# Antibody substitutions against a universal stress family protein

The target is a universal stress family protein from Alcaligenaceae.

Target sequence: MRTILVPVDGSESSLRAVRAAIKASNELGGATLHIITVQAPIVSGNVTRFFSAEAINDYYQDEGNNALLPAKTLVDEAGLAYDSKVIVGPVAHTITDYAKKNNCDLIIMGTRGLGSVTGLILGSVTTKVLSLTDIPITLIK

Starting antibody Fv, numbered sequentially along each chain: VH: EVQLVQSGAEVKKPGSSVKVSCKASGYNIVAYTTHWVRQAPGQGLEWIGEIFPLLDTIKYNQKFKDRATLTVDKSTSTAYMELSSLRSEDTAVYYCARQQKILRMTLFSVWGQGTLVTVSS VL: DIQMTQSPSSVSASVGDRVTITCKASQSIEDYLAWYQQKPGKSPKLLIYKAGFLYSGVPSRFSDSGSGTDFTLTISSLQPEDFATYFCQQDYSDTITFGGGTKVEIK

A model of the two together, with the target as the first chain:
Amino acid sequence: MRTILVPVDGSESSLRAVRAAIKASNELGGATLHIITVQAPIVSGNVTRFFSAEAINDYYQDEGNNALLPAKTLVDEAGLAYDSKVIVGPVAHTITDYAKKNNCDLIIMGTRGLGSVTGLILGSVTTKVLSLTDIPITLIK
Amino acid sequence: EVQLVQSGAEVKKPGSSVKVSCKASGYNIVAYTTHWVRQAPGQGLEWIGEIFPLLDTIKYNQKFKDRATLTVDKSTSTAYMELSSLRSEDTAVYYCARQQKILRMTLFSVWGQGTLVTVSS
Amino acid sequence: DIQMTQSPSSVSASVGDRVTITCKASQSIEDYLAWYQQKPGKSPKLLIYKAGFLYSGVPSRFSDSGSGTDFTLTISSLQPEDFATYFCQQDYSDTITFGGGTKVEIK
């Protein structure tokens, strides 16, 4: 049984990665899916000075849950079991740490994310994940 | 329970201003974008603008940018929309709504009950 | 601004009927379309988003199709609680716009 990690950020690219993971799981006769979203910490002094940690956490949870929602819908429709989580931390490091802690065999992710710039081949998160881990990675355009 | 409760109906004269309140309960209003939308009698919905206190962003529909002012009082968890230089065509039900952004689309999943503003001489 | 044109403006239907409502954008909005239901004196309720995703708690008799400029909302078997006005919404552009609405009435 393979364990597949699918990081999502609420972009169409990440949703295509979820569809690819569903297809891969079906072709393998079943896999364990982990669908996570990582929220980069807000480090702005203006935000942290004027707003409580609770308000900032509410923002992270809302953003994360909204990023997960369409992915969870697709996986539920496919009848596949999965774990999902909203995690706050440095995005690329958190993805690779999660994959290691959960013994993921494969990472399936989009080439770009929400903040991608027209003309870039790979998003900055994707590029950094590629540099941080030896776990096989499938990139979805 | 997540709710948005708006202030009561108002009757205004042309040229005056109105300030509609929208109190959030069950969540922290500063962590979410609040939108304002109006609906004239027998007509569709018209977007006025949005305010997001956490990241200090305010956006207005170009049509309203010179007359509308959006604010939030974080101590009372209340959003406000002020519309100045009122005209009869500003007669409408004014709604506040909490943003939910899914797949990069702005959606309105939580709405206030609406506030009727009537502008007549 | 992107204009959203709905048709028909109203439809009379009976419980159990299949009802189809159209929404046309003045330019491509890709799949950035949502549908709302509004009953008299009530605020709108989100039904479908991103031209295909059913919002939580919405019955499966609601569906939509389309992309680009032409979209449809379908109610496969009309129920008594479905008599309402339906609006489409886009946010592909910086200014959010809505269709004029389609009223579904009891025949």
């Amino acid at each position: 049984m393979r364990t597949i990690l699918v990081p999502v950020d609420g972009s169409e690219s990440s949703l295509r990665a979820v569809r690819a993971a569903i297809k891969a799981s079906n072709e393998l006769g079943g896999a364990t899916l982990h669908i996570i979203t990582v929220q980069a910490p807000i480090v702005s002094g203006n935000v942290t000075r004027f707003f409580s940690a609770e308000a900032i956490n509410d923002y992270y949870q809302d953003e994360g849950n909204n990023a997960l929602l369409p992915a969870k819908t697709l996986v539920d429709e496919a009848g596949l079991a999965y774990d999902s989580k909203v995690i706050v931390g440095p995005v690329a490091h958190t993805i690779t740490d999660y994959a290691k802690k959960n013994n993921c065999d494969l990472i399936i992710m989009g080439t770009r994310g929400l903040g991608s710039v027209t003309g870039l081949i790979l998003g900055s998160v994707t590029t950094k994940v590629l540099s941080l881990t030896d776990i096989p990675i499938t990139l979805i355009k | 329970e997540v709710q948005l409760v708006q202030s009561g109906a108002e009757v205004k004269k042309p040229g005056s201003s109105v300030k509609v309140s929208c109190k959030a309960s069950g969540y922290n209003i500063v962590a979410y974008t609040t939108h304002w939308v109006r609906q004239a009698p027998g007509q569709g919905l018209e977007w006025i603008g949005e305010i997001f206190p956490l990241l200090d962003t305010i956006k207005y529909n170009q049509k309203f940018k010179d007359r509308a002012t959006l604010t939030v009082d974080k101590s009372t968890s209340t959003a406000y929309m002020e519309l100045s230089s009122l005209r009869s065509e500003d007669t409408a039900v004014y709604y506040c709504a909490r943003q939910q952004k899914i797949l990069r689309m702005t959606l309105f999943s939580v709405w206030g009950q609406g506030t009727l503003v009537t502008v007549s001489s | 601004d992107i204009q959203m044109t709905q048709s028909p403006s109203s439809v009379s239907a009976s419980v159990g009927d299949r009802v189809t409502i159209t929404c046309k954008a003045s330019q491509s909005i890709e799949d950035y379309l949502a549908w709302y239901q509004q009953k008299p004196g009530k605020s709108p309720k989100l039904l479908i988003y991103k031209a295909g995703f059913l919002y939580s708690g919405v019955p499966s008799r609601f569906s939509d199709s389309g992309s680009g400029t032409d979209f449809t909302l379908t109610i496969s078997s009309l129920q008594p609680e479905d008599f309402a006005t339906y609006f489409c919404q886009q946010d592909y552009s910086d200014t959010i716009t809505f269709g004029g609405g389609t009223k579904v009435e009891i025949k």

All structures and effects on binding described here are computed predictions, not measurements.

## CDR-H3 and the helix around target P70

Q: Heavy-chain K101 only grazes target N66. What does K101T do?

A: Predicted affinity falls. Threonine also just grazes N66, but neighbouring heavy-chain I102 loses its contact with that residue. The lysine may help position the loop.

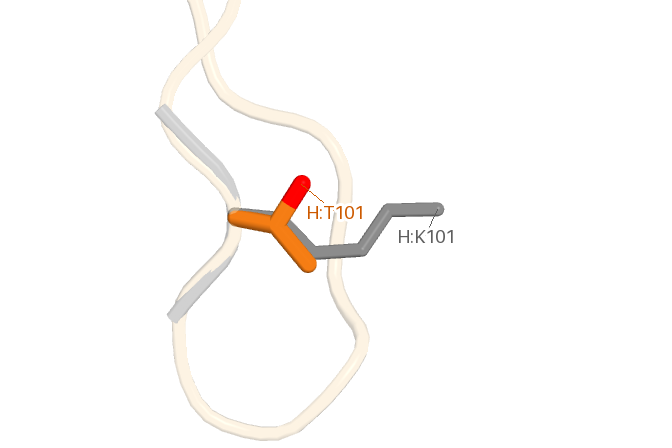
Heavy-chain K101T, with the old side chain gray and the new one orange; target residues, blue in other close-ups, are too distant to appear. The close-ups each come from a single predicted structure, whose polar contacts are dashed; the text follows the consensus of the predictions, so the two can differ.

Q: Heavy-chain L103 rests against target L15 and P70. How does the L103N mutant fare?

A: Predicted affinity is far lower, and the antibody cannot be placed reliably. Asparagine is similar in size but polar, so it probably suits this nonpolar patch poorly. The starting design remains the parent.

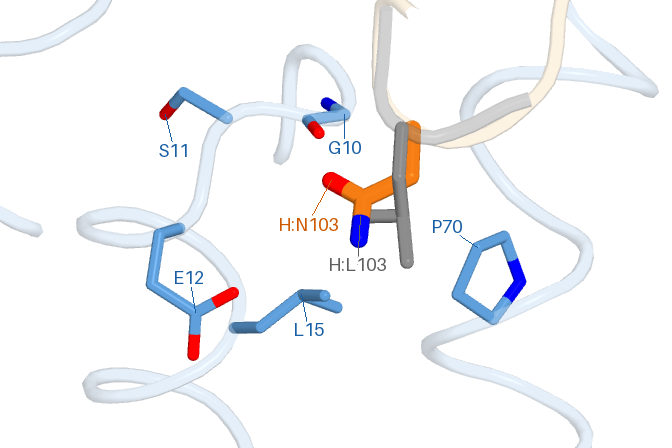
Heavy-chain L103N with target E12, L15 and P70.

## The heavy-chain loops and target F51 to P70

Q: Heavy-chain N28, in CDR-H1, makes scant contact with target A55 and D58. What follows from N28I?

A: Predicted affinity rises, and this mutant becomes the parent. Isoleucine lies against target E54, A55 and D58. Even acidic residues have nonpolar carbons near the backbone, which probably join the alanine in offering a packing surface.

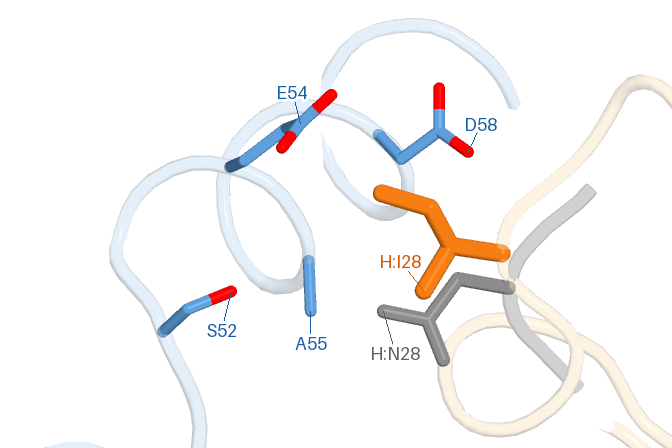
Heavy-chain N28I with target E54, A55 and D58.

Q: Heavy-chain A31 contacts target D58 and Y59, while heavy-chain L55, in CDR-H2, brushes target V47 and Y59. What do A31S and L55F do together?

A: Predicted affinity is higher, and both substitutions join the parent. Serine keeps alanine's contacts and adds a hydrogen bond to the backbone of target A55. Phenylalanine settles against hydrophobic target I42, V47 and Y59. Either gain, or both, could be responsible.

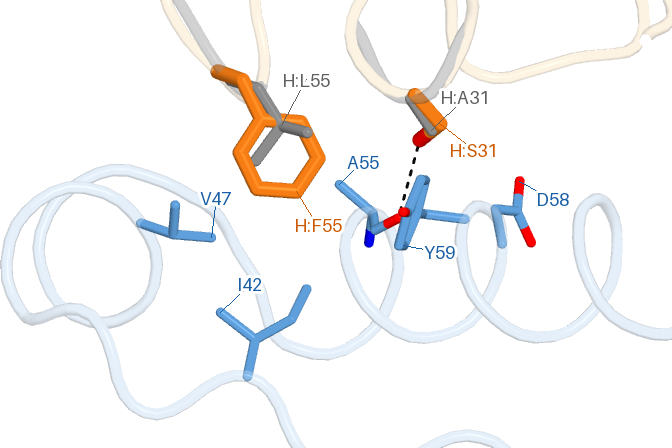
Heavy-chain A31S and L55F with target I42, V47, A55, D58 and Y59.

Q: Heavy-chain I102 sits against target N66 and P70. What is the effect of I102W?

A: Predicted affinity falls sharply, and no dependable binding arrangement emerges. The indole ring is probably too bulky for the space beside this helix.

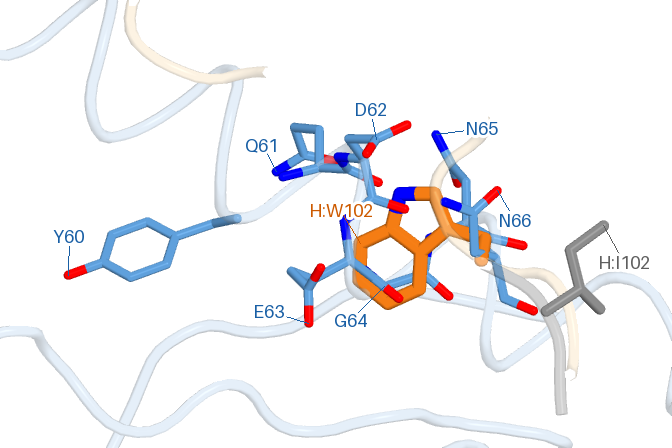
Heavy-chain I102W, overlaid on the parent's pose, with target Y60 through N66.

Q: Heavy-chain V30 leans on target F51. How does V30Y compare?

A: This mutant has lower predicted affinity. Tyrosine keeps the F51 contact and also reaches target A55, so the contacts do not explain the loss.

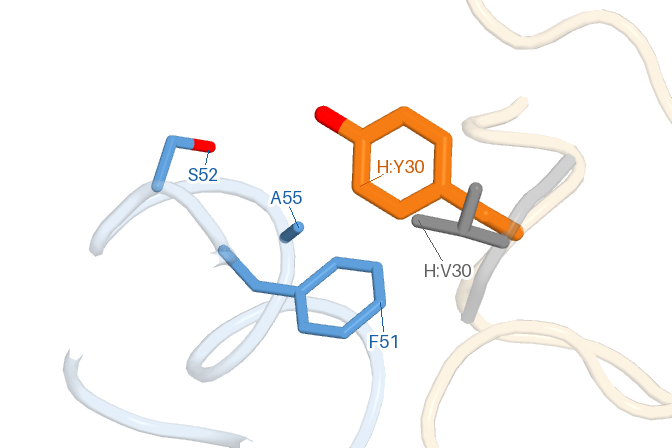
Heavy-chain V30Y with target F51, S52 and A55.

Q: Heavy-chain S31 hydrogen-bonds to the target A55 backbone and contacts D58 and Y59, while heavy-chain R104 touches target L114. What happens with S31V plus R104Q?

A: Predicted affinity falls. Glutamine still touches L114, but valine lacks the hydrogen bond and meets target V47 and Y59. Heavy-chain I28 trades target E54 and D58 for F51, and heavy-chain F52 loses target Y59. Heavy-chain Y32 gains that contact and a hydrogen bond to target D62. Losing serine's hydroxyl may unsettle this region, though neither substitution is tested alone.

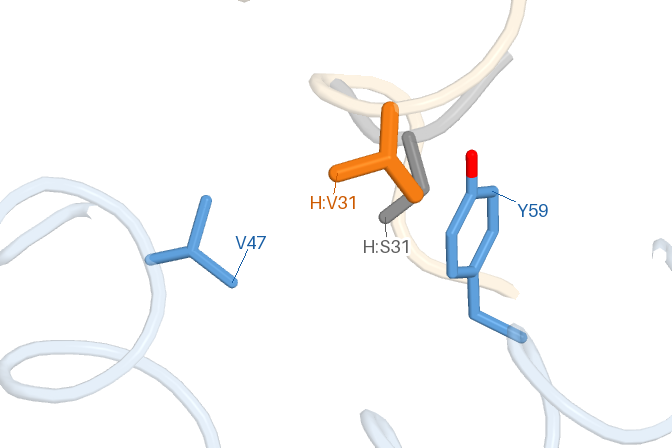
Heavy-chain S31V with target V47 and Y59, the parent overlaid on the mutant's pose.

Q: Heavy-chain V30 contacts target F51, and light-chain framework residue Y49 skims target L69 and P70. What comes of pairing V30I with Y49W?

A: The pair gives much lower predicted affinity. Isoleucine touches target F51 and A55, while tryptophan finds no consistent contact. Extra bulk may be awkward at either site, but their shares of the loss are unknown.

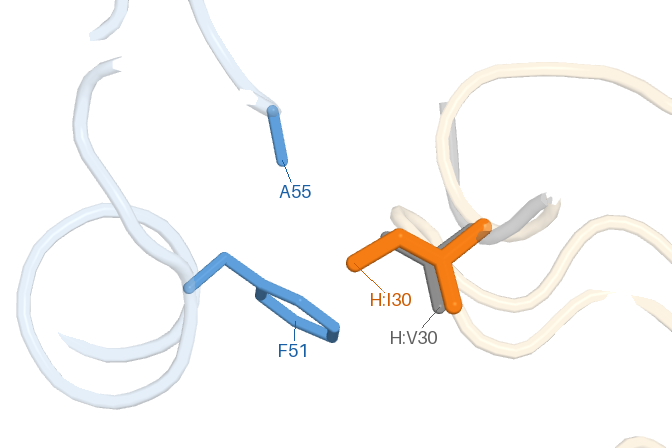
Heavy-chain V30I with target F51 and A55.

Q: Heavy-chain S31 bonds to the target A55 backbone beside D58 and Y59, and heavy-chain Y32 rests on target D62. What do S31T and Y32R do?

A: Predicted affinity is about the same, so the parent is retained. Threonine contacts target A55 and Y59 and hydrogen-bonds to D58, while arginine forms salt bridges with D58 and D62. The lost backbone bond and the cost of stripping water from charges may offset these gains.

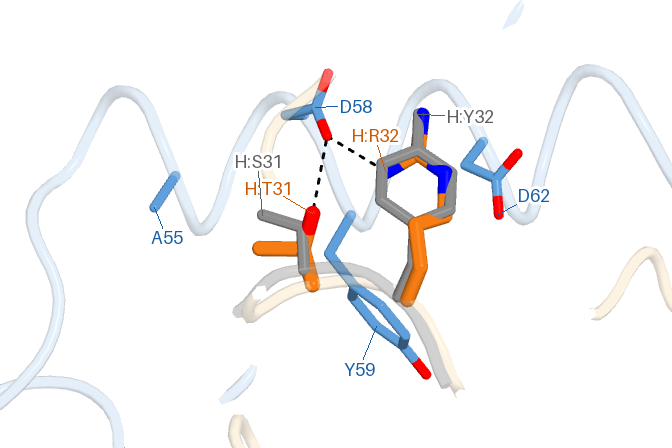
Heavy-chain S31T and Y32R with target A55, D58, Y59 and D62.

Q: Heavy-chain Q100 lies against target N66 and hydrogen-bonds to it. How does Q100L fare?

A: Predicted affinity is lower. Leucine hardly reaches N66 and its side chain cannot hydrogen-bond, suggesting that the pairing of two amides matters here.

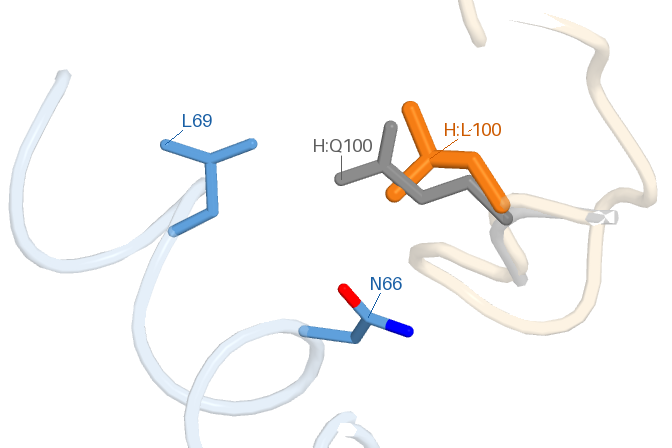
Heavy-chain Q100L with target N66 and L69.

## CDR-H2 and the light-chain loops

Q: Heavy-chain L54 nestles among target V47, F51 and Y59. What does L54F change?

A: Predicted affinity falls. Phenylalanine keeps those partners and adds target I42 and I56, so contacts alone do not account for the result. The rigid ring may fit less comfortably than leucine.

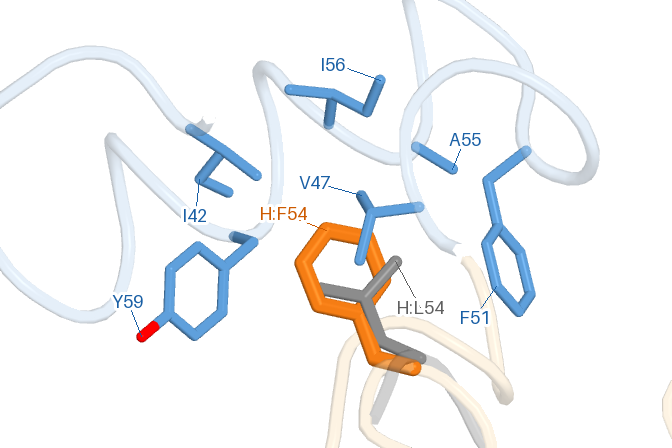
Heavy-chain L54F with target I42, V47, F51, I56 and Y59.

Q: Heavy-chain F52 contacts target Y59, and light-chain D31 sits near the like charge of target E12. What results from F52I with D31A?

A: Predicted affinity falls steeply. Neither new residue holds a lasting target contact, and heavy-chain S31 loses target D58. Losing the aromatic contact plausibly outweighs any relief of repulsion, although the two effects are not separated.

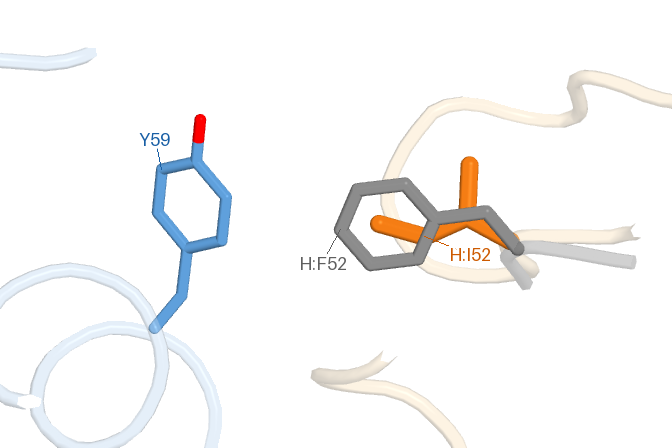
Heavy-chain F52I with target Y59.

Q: Light-chain D31 lies near target E12, and light-chain F53 covers target L15 and P70. How does a mutant with D31N and F53W compare?

A: Its predicted affinity is higher, making it the new parent. Asparagine replaces charge repulsion with a hydrogen bond to E12, and tryptophan extends the covered patch to target T73 and L74. Both may contribute. Heavy-chain R104 meanwhile leaves target L114.

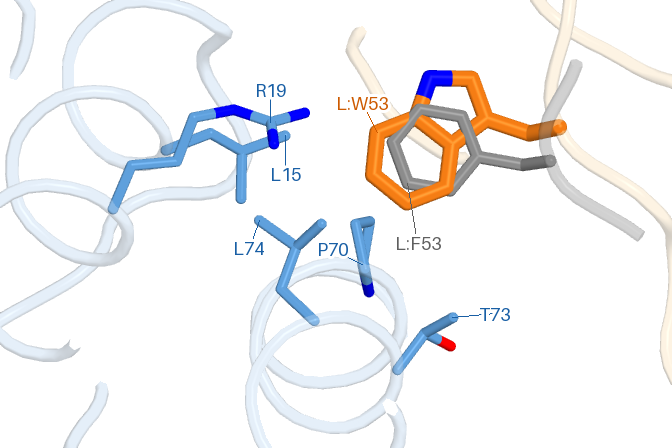
Light-chain F53W with target L15, R19, P70, T73 and L74.

## Around target Y59 and P70

Q: Heavy-chain S31 bonds to the target A55 backbone and touches D58 and Y59, while heavy-chain P53 just reaches target F51. What do S31R and P53W do?

A: Predicted affinity is far lower, with no trustworthy placement of the antibody. Arginine may crowd serine's small site, and replacing proline with tryptophan may distort CDR-H2.

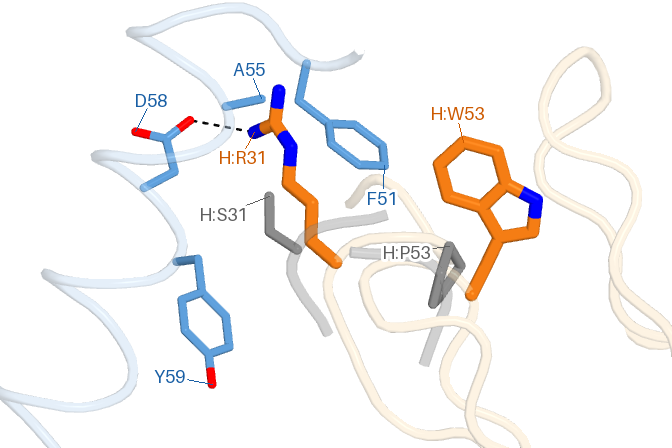
Heavy-chain S31R and P53W with target F51, A55, D58 and Y59.

Q: Heavy-chain S31 meets target A55, D58 and Y59, and heavy-chain F55 covers target I42, V47 and Y59. What about S31E with F55L?

A: Predicted affinity falls a long way, and the binding geometry is uncertain. Glutamate could be repelled by target D58, while the return to leucine probably gives up hydrophobic packing.

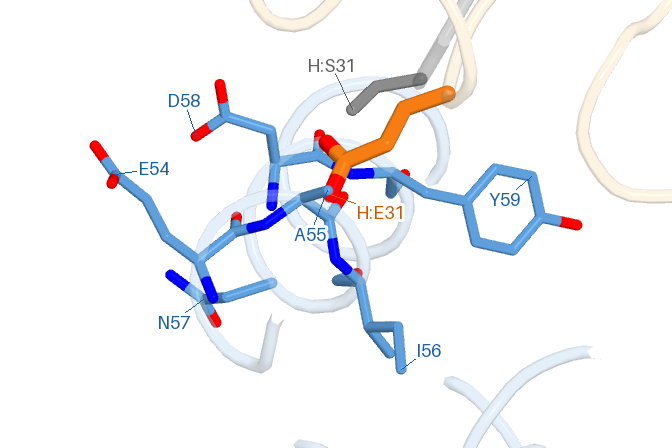
Heavy-chain S31E, overlaid on the parent's pose, with target E54 through Y59.

Q: Heavy-chain I102 contacts target N66 and P70, and light-chain Y49 lightly touches target L69 and P70. What follows from I102V plus Y49A?

A: Predicted affinity is lower. Valine retains only P70, and alanine has no stable contact. Heavy-chain L103 and light-chain W53 both lose target L15, and W53 also exchanges target T73 for L69. One or both original side chains may brace their neighbours.

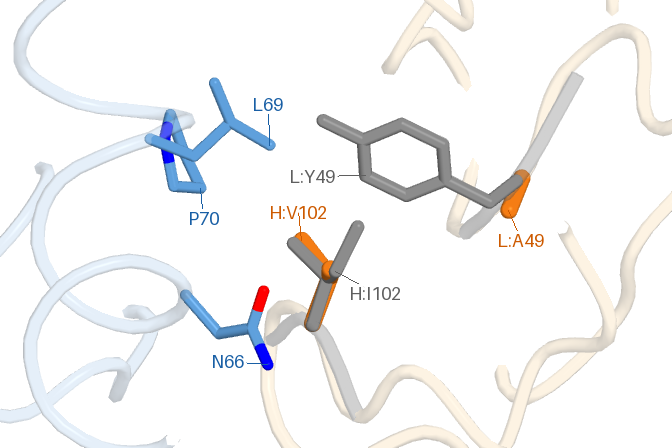
Heavy-chain I102V and light-chain Y49A with target N66, L69 and P70.

Q: Heavy-chain I102 rests on target N66 and P70. Heavy-chain R104 now touches target S11 and engages D9 through a salt bridge and a hydrogen bond to its backbone. How do I102F and R104L fare?

A: Predicted affinity is much lower. The antibody adopts a different pose, with phenylalanine against target T133 and D134, leucine against T96 and K100, and backbone hydrogen bonds to S131 and L132. Added bulk, the lost salt bridge or both may disfavor the original site.

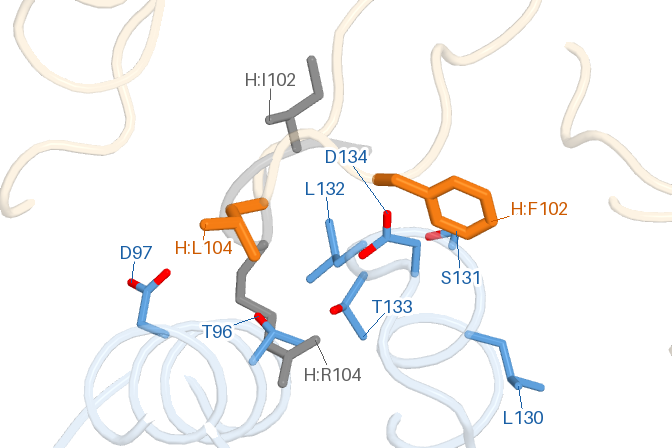
Heavy-chain I102F and R104L with target T96 and S131 through D134, the parent overlaid on the mutant's pose.

## The whole interface

The best design carries heavy-chain N28I, A31S and L55F with light-chain D31N and F53W. Its predicted affinity is far higher than the starting design's, and its interface is modelled with confidence.

Final sequence: VH: EVQLVQSGAEVKKPGSSVKVSCKASGYIIVSYTTHWVRQAPGQGLEWIGEIFPLFDTIKYNQKFKDRATLTVDKSTSTAYMELSSLRSEDTAVYYCARQQKILRMTLFSVWGQGTLVTVSS VL: DIQMTQSPSSVSASVGDRVTITCKASQSIENYLAWYQQKPGKSPKLLIYKAGWLYSGVPSRFSDSGSGTDFTLTISSLQPEDFATYFCQQDYSDTITFGGGTKVEIK

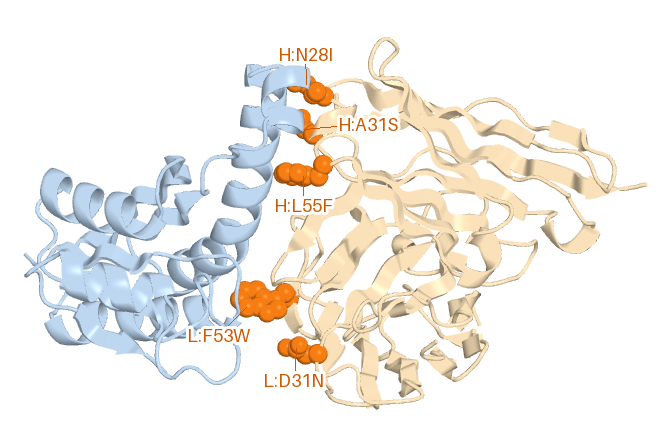
The final complex, with the target pale blue, the antibody pale orange and side chains that differ from the start as orange spheres.

On the hydrophobic surface of target I42, V47, F51 and Y59, the predictions favor heavy-chain phenylalanines at 52 and 55, with the smaller V30 and L54. Along the adjoining helix, they favor nonpolar heavy-chain I28, a small hydroxyl-bearing residue at 31, and Q100 as a hydrogen-bond partner for target N66.

Around target L15 and P70, they favor aliphatic heavy-chain I102 and L103 beside aromatic light-chain Y49 and W53. Acidic target residues take neutral polar or positive partners: light-chain N31 and K50 for E12, and heavy-chain R104 for D9. Several of these preferences rest on paired substitutions or modelled contacts alone.

The predictions argue against aromatic rings at heavy-chain 30, 54 and 102, threonine at 101, a polar residue at 103, and probably long charged residues at heavy-chain 31. They favor side chains matched to each site in size and polarity over those that simply touch more of the target.